Nanobody design against an RNA-binding S4 domain-containing protein

The target was an RNA-binding S4 domain-containing protein from Acetobacteraceae.

Target sequence: MNKPTSQQEGPDEAQLDQLPDQLPEQRLDVWFYNARLAKTRALTAKLAGSGKVRLNGRRLTKAHAKVRPGDVLTFPAPGNSREAKVLVWRVRACVERRGPAKLAQRLYAALPPNPS

Starting nanobody, numbered sequentially along the chain: QVQLQESGGGLVQAGGSLRLSCAASGRTFGINKVGWFRKAPGKEREFVAAIQWVFESTYYADSVKGRFAFSRDNAKNTVYLQMNSLKPEDTAVYYCVARVYERTPRGTVIEKDYWGQGTQVTVSS

Computed backbone of the complex, before any changes:
Amino acid sequence: MNKPTSQQEGPDEAQLDQLPDQLPEQRLDVWFYNARLAKTRALTAKLAGSGKVRLNGRRLTKAHAKVRPGDVLTFPAPGNSREAKVLVWRVRACVERRGPAKLAQRLYAALPPNPS
Amino acid sequence: QVQLQESGGGLVQAGGSLRLSCAASGRTFGINKVGWFRKAPGKEREFVAAIQWVFESTYYADSVKGRFAFSRDNAKNTVYLQMNSLKPEDTAVYYCVARVYERTPRGTVIEKDYWGQGTQVTVSS
């Protein structure tokens, strides 16, 4: 009987694939929702399509723009009527589903805001 | 590109413990998974343990289950392999590997593996 090809011959593919993947990229409105920027997809879609978000310095006009780890987002903080606060977040990871607050905090790093 | 630096290897008597570290630097955004592999003289490189970066789920080779524990420091780009109840057969060079999502110059996303240079673990009887 021929022995089947060992699942352990390659050091990376067979073994690392036993773990779940994070996503390589994601729609911005979904990412904002998973990062817990707002409570609903409708609210994050409104922000993503508002014309007030910059992705790597470029103004976005579409809610379906994609983000990837390493991207930098600049946007107004939601829900503050005295707003002058601008958030600058670097995307760290993309995940399929919204999870608890601790997971959401791992999805981004807050950077010092740029002058506007 | 990502650079990995292992540390914490050394000489220890059987039954002892060591803690390996793997520090990632460079463009560390997009790290998906990190693994430890080991290579002993005359043997093929073998899988030891892996951790998913964001979820921190872990997976171990049968030969190390219950003795080794893989963890991550969320405040640092560093992972740790705690190795307890060490045996002479754990003697090897231990390598960490990071599987990373990267953007090509054309803007597409690929997966790429980065390997450290290894750290020697020697377990004497």
């Amino acid at each position: 009987m021929n022995k089947p090809t060992s699942q352990q011959e390659g050091p990376d593919e067979a073994q690392l694939d036993q773990l779940p993947d994070q996503l390589p990229e994601q729609r911005l409105d979904v990412w904002f929702y998973n990062a817990r920027l707002a409570k609903t997809r409708a609210l994050t879609a409104k922000l993503a399509g508002s014309g007030k978000v910059r992705l790597n310095g470029r103004r976005l006009t579409k809610a379906h723009a994609k983000v990837r780890p390493g991207d930098v987002l600049t946007f107004p903080a939601p829900g503050n009527s005295r707003e002058a606060k601008v958030l600058v977040w670097r995307v760290r990871a993309c995940v399929e589903r919204r999870g608890p607050a601790k997971l959401a905090q791992r999805l981004y790093a807050a950077l010092p805001p740029n002058p506007s | 590109q990502v650079q990995l630096q292992e540390s914490g290897g050394g000489l220890v008597q059987a039954g002892g413990s060591l803690r390996l570290s793997c520090a990632a630097s460079g463009r560390t955004f997009g790290i998906n998974k990190v693994g430890w592999f080991r290579k002993a003289p005359g043997k093929e490189r073998e899988f030891v343990a892996a951790i998913q970066w964001v979820f921190e789920s872990t997976y171990y080779a049968d030969s190390v289950k219950g003795r080794f524990a893989f963890s991550r420091d969320n405040a640092k780009n560093t992972v740790y392999l705690q190795m307890n109840s060490l045996k002479p057969e754990d003697t090897a060079v231990y390598y960490c590997v990071a599987r990373v999502y990267e953007r090509t110059p054309r803007g597409t996303v690929i997966e790429k593996d980065y390997w450290g240079q290894g750290t020697q673990v020697t377990v004497s009887s």

Nothing was measured in the lab, and every structure and outcome here was a computed prediction.

Round 1 tried Y101R in the binder's CDR3, and the variant was predicted to bind far worse than the starting design. Y101 had hydrogen-bonded to the backbone of target Q22 and lain against the loop formed by Q22, L23 and P24. The arginine variant could not be placed reliably, which suggested that a flexible, charged chain was a poor replacement for the ring and its hydroxyl. The starting design remained the current lead.

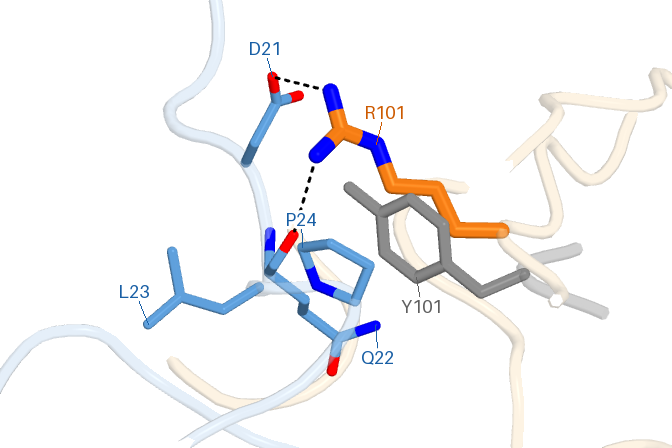
Y101R beside target D21, Q22, L23 and P24, with the old side chain gray, the new one orange and target residues blue. The close-ups each come from a single predicted structure, whose polar contacts are dashed; some don't hold up in repeat predictions, and the text doesn't count them.

With N32S applied in CDR1 in round 2, predicted binding was reduced. N32 had hydrogen-bonded to target D21 and the backbone of Q22, whereas serine only grazed Q22. It was probably too short to bridge the two, and N32 stayed.

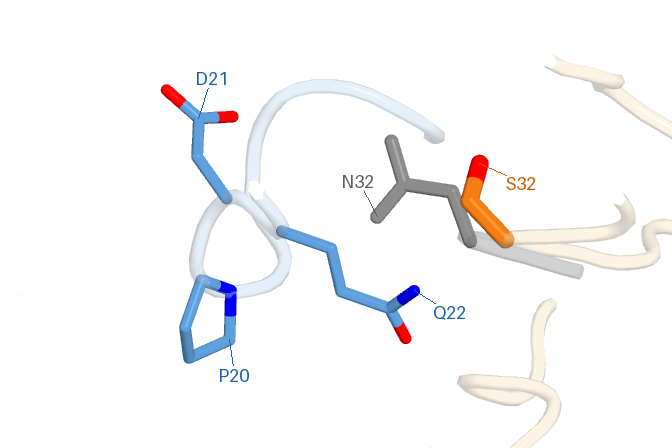
N32S with target P20, D21 and Q22.

Bearing the CDR2 substitution A50T in round 3, the binder was expected to bind less strongly than the current lead. Alanine had just brushed target L16 and L19. Threonine pressed against L19 and binder F37 reached L16, but binder K33 lost its packing against L19 and binder Q52 lost target P20. The extra bulk may have displaced these neighbors, and it was not kept.

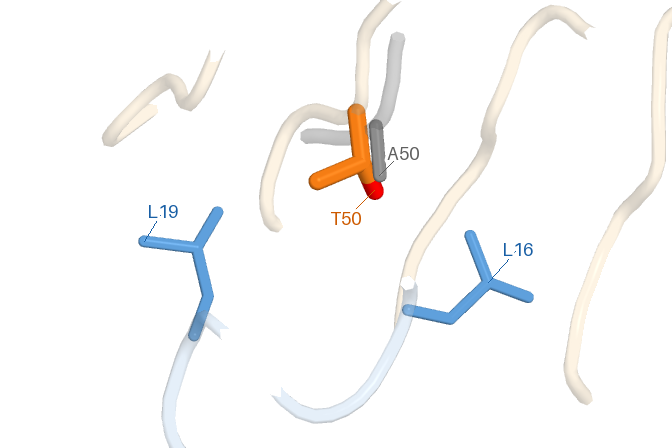
A50T with target L16 and L19.

When I51G was applied in CDR2 in round 4, modelled binding stayed about the same. Both isoleucine and glycine made only marginal contact with target L19. The backbone of binder E46 gained a hydrogen bond to target D12, while binder Q52 lost target P20. The current lead kept I51.

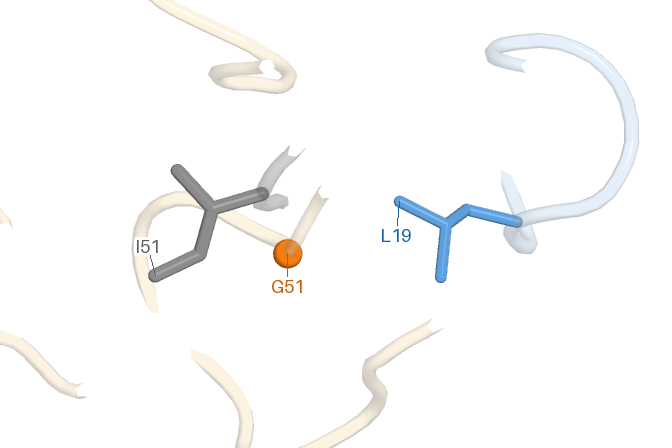
I51G with target L19.

Carrying V54I in CDR2 in round 5, the binder formed a stronger predicted interaction than the current lead. Valine had rested against target Q22 and L103, with a backbone hydrogen bond to R106. Isoleucine kept all of this, added packing against target A93 and R106, and made a backbone hydrogen bond to Q22. The larger hydrophobic side chain apparently filled the space between the target's loops and helix more fully. This variant became the current lead.

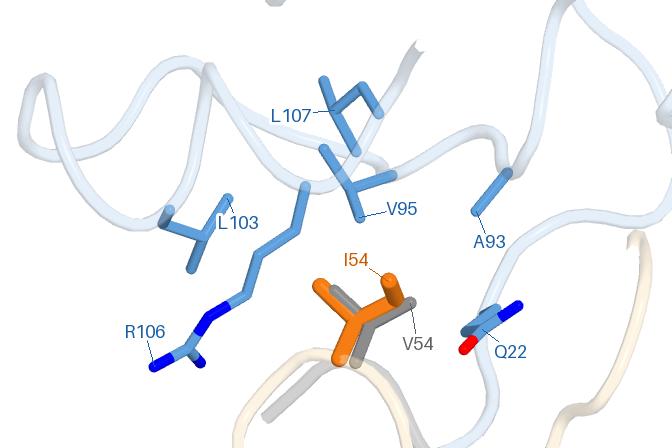
V54I with target Q22, A93, V95, L103, R106 and L107.

Round 6 brought Q52Y in CDR2, which was computed to bind far worse. Glutamine had fitted against target L19, P20 and Q22 and hydrogen-bonded to Q22. With tyrosine no dependable binding arrangement emerged, perhaps because the rigid ring was too large to sit so close to the loop. Q52 was retained.

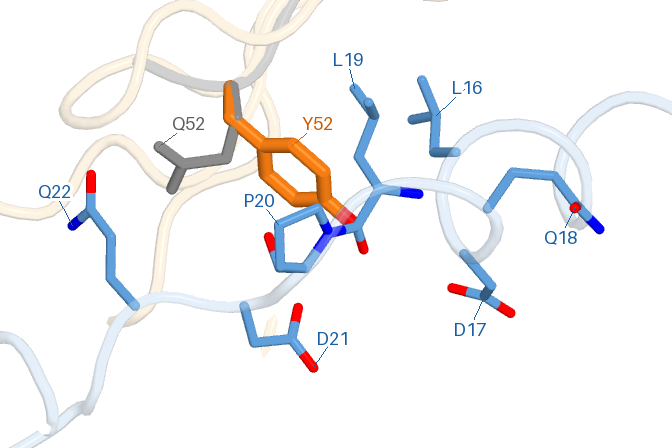
Q52Y laid onto the earlier design's pose, with target L16 through Q22.

With Y101K applied in round 7, predicted binding was greatly reduced. Lysine still touched target Q22 but gave up the backbone hydrogen bond and the contacts with L23 and P24. It formed a salt bridge with target D21 while binder K33 lost its own, so the two lysines may have competed for one carboxylate. New contacts elsewhere, including a salt bridge from binder R103 to target E25, did not compensate, and the substitution was dropped.

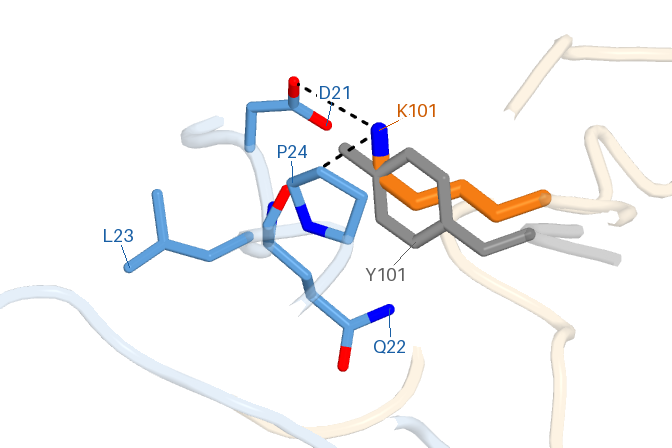
Y101K with target D21, Q22, L23 and P24.

Bearing Y101H in round 8, the binder was predicted to hold the target less strongly. Histidine stayed against target Q22 and P24 but lost L23 and the hydrogen bond to the Q22 backbone. A polar ring seemed to mimic tyrosine better than arginine or lysine had, though too poorly to replace it.

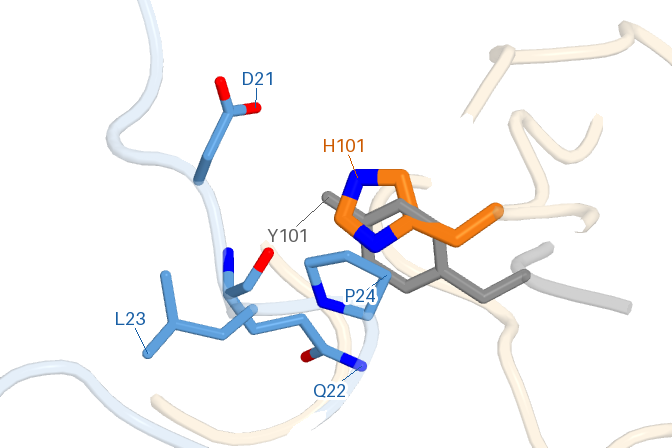
Y101H with target D21, Q22, L23 and P24.

When I51V was applied in round 9, modelled binding weakened sharply. Valine, like isoleucine, only skimmed target L19, and binder Q52 lost its contact with target P20. The same loss had accompanied the neutral I51G on the starting design, so the contacts did not explain this result. I51 stayed.

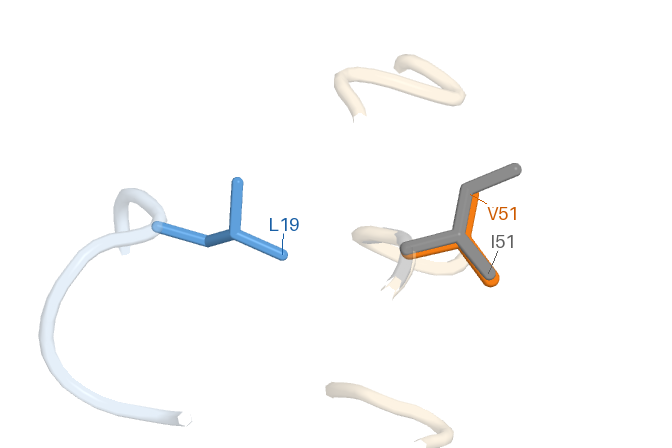
I51V with target L19.

Carrying S57D in CDR2 in round 10, the binder was expected to interact more strongly than the current lead. Neither serine nor aspartate made much contact with target L19 and P20. Binder I54 gained target L107, while binder N32 and Q52 lost some packing along the target's L19 to Q22 loop. The negative charge may have suited target R106, although no such salt bridge appeared in this round. V54I/S57D became the current lead.

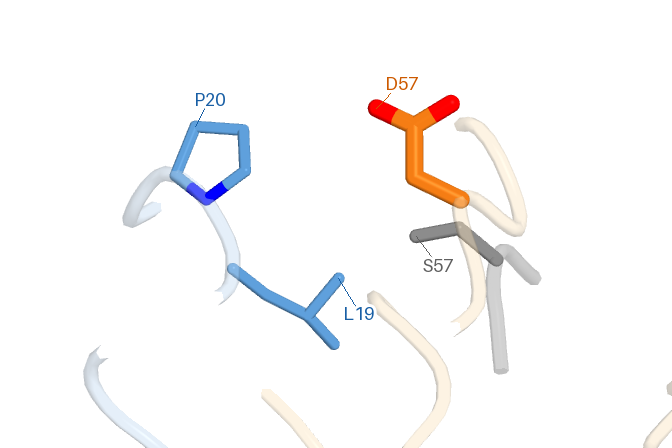
S57D with target L19 and P20.

Round 11 tried Y59F in CDR2, and the variant was predicted to bind about as well as the current lead. Removing the hydroxyl cost the hydrogen bond and packing with target Q15, but the ring remained against Q18 and L19. Those ring contacts were probably the more useful part. The substitution was not carried forward.

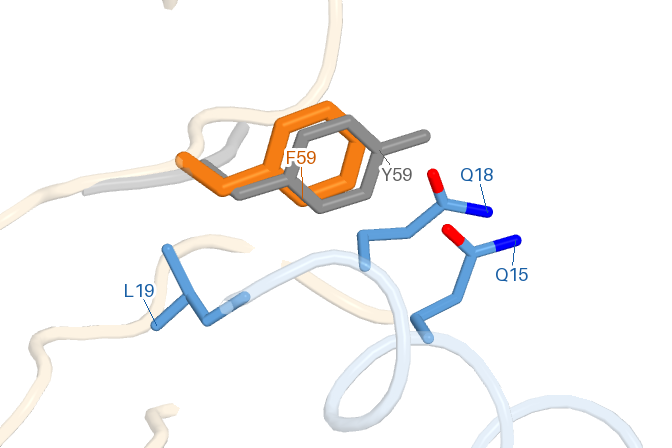
Y59F with target Q15, Q18 and L19.

With Y114R applied in CDR3 in round 12, computed binding was enhanced. Neither residue touched the target consistently, so any effect was presumably indirect. Hydrogen bonds appeared elsewhere, from binder Q52 to the backbone of target P20, from the backbone of binder W53 to target Q22, and from binder R99 to the backbone of target E13. How arginine would promote them was unclear. V54I/S57D/Y114R became the current lead.

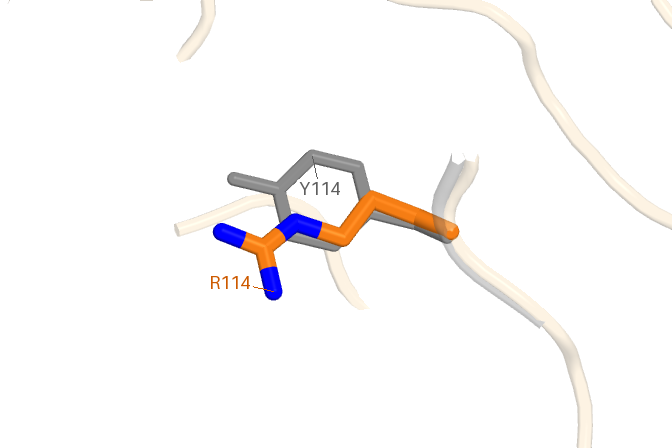
Y114R with the old binder laid onto the new pose and no target residue near enough to draw.

Bearing W53L in CDR2 in round 13, the binder was predicted to bind much less strongly. The backbone hydrogen bond to target Q22 disappeared, and leucine found no lasting contact. Neighboring binder Q52 also lost its bond to target P20 and its packing against Q22. Since tryptophan had met the target through its backbone, its ring may have served to hold CDR2 in shape. W53 was kept.

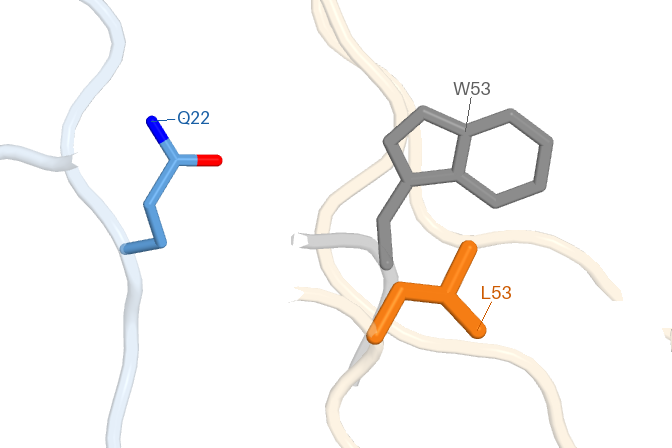
W53L with target Q22.

When Y101F was applied in round 14, predicted binding fell steeply. Phenylalanine still lay against target Q22, L23 and P24, but without a hydroxyl it could not bond to the Q22 backbone. Binder Q52, W53 and I54 lost contacts with Q22 as well. Unlike the hydroxyl of binder Y59, this one appeared important, possibly because it positioned the target loop for CDR2. Y101 stayed.

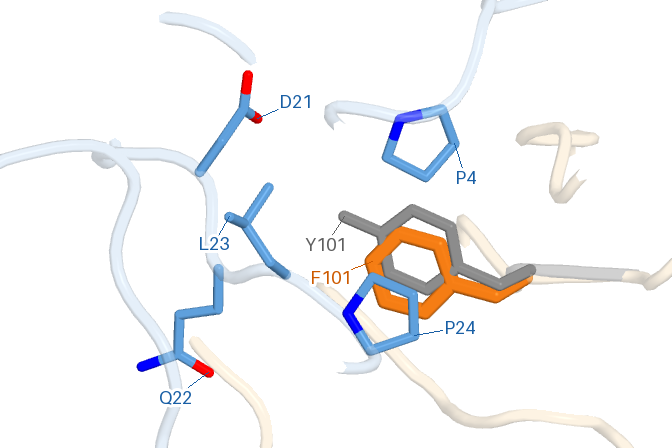
Y101F with target P4, D21, Q22, L23 and P24.

Carrying N32H in round 15, the binder formed a weaker modelled interaction than the current lead. Histidine touched target D21 and Q22 but made neither of asparagine's hydrogen bonds, and binder W53 lost its backbone bond to Q22. Together with N32S, this suggested that the position depended on the amide's hydrogen-bonding geometry. The substitution was set aside.

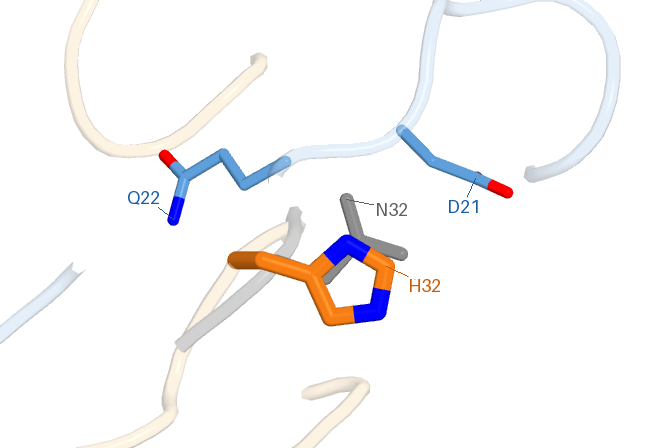
N32H with target D21 and Q22, the old binder laid onto the new pose.

The best design overall was V54I/S57D/Y114R. It was predicted to bind far better than the start, with a confidently modelled interface.

Final sequence: QVQLQESGGGLVQAGGSLRLSCAASGRTFGINKVGWFRKAPGKEREFVAAIQWIFEDTYYADSVKGRFAFSRDNAKNTVYLQMNSLKPEDTAVYYCVARVYERTPRGTVIEKDRWGQGTQVTVSS

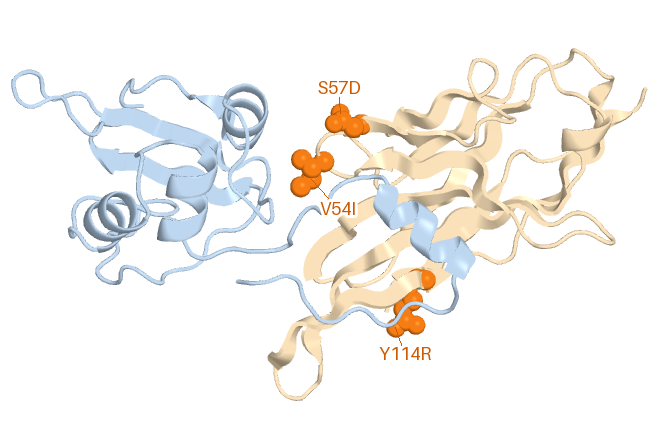
The whole final complex, with the target pale blue, the binder pale orange and side chains that differ from the start as orange spheres.

The predictions favored a binder that gripped the target's L19 to P24 loop, especially Q22, with well-placed hydrogen bonds. On the binder this meant tyrosine at 101 for both ring and hydroxyl, the amides N32 and Q52, and tryptophan at 53. Isoleucine was preferred to valine at 54, beside F55, which covered target A93, V95 and L103. Aspartate was favored at 57, where it paired with target R106 in the final model, and arginine at 114 helped without steady contact. Either tyrosine or phenylalanine served at 59. Binder K33 and R99 formed salt bridges with target D21 and D17 respectively, and framework F37, F47 and W115 lay against the target's D12 to Q18 helix, though none of these was varied.

The predictions disfavored replacing binder Y101 with a positive charge or another ring, giving up the hydrogen bonds of N32, adding bulk at 50 or 52, and shrinking W53 to leucine. They also went against valine at 51, conservative as that substitution looked.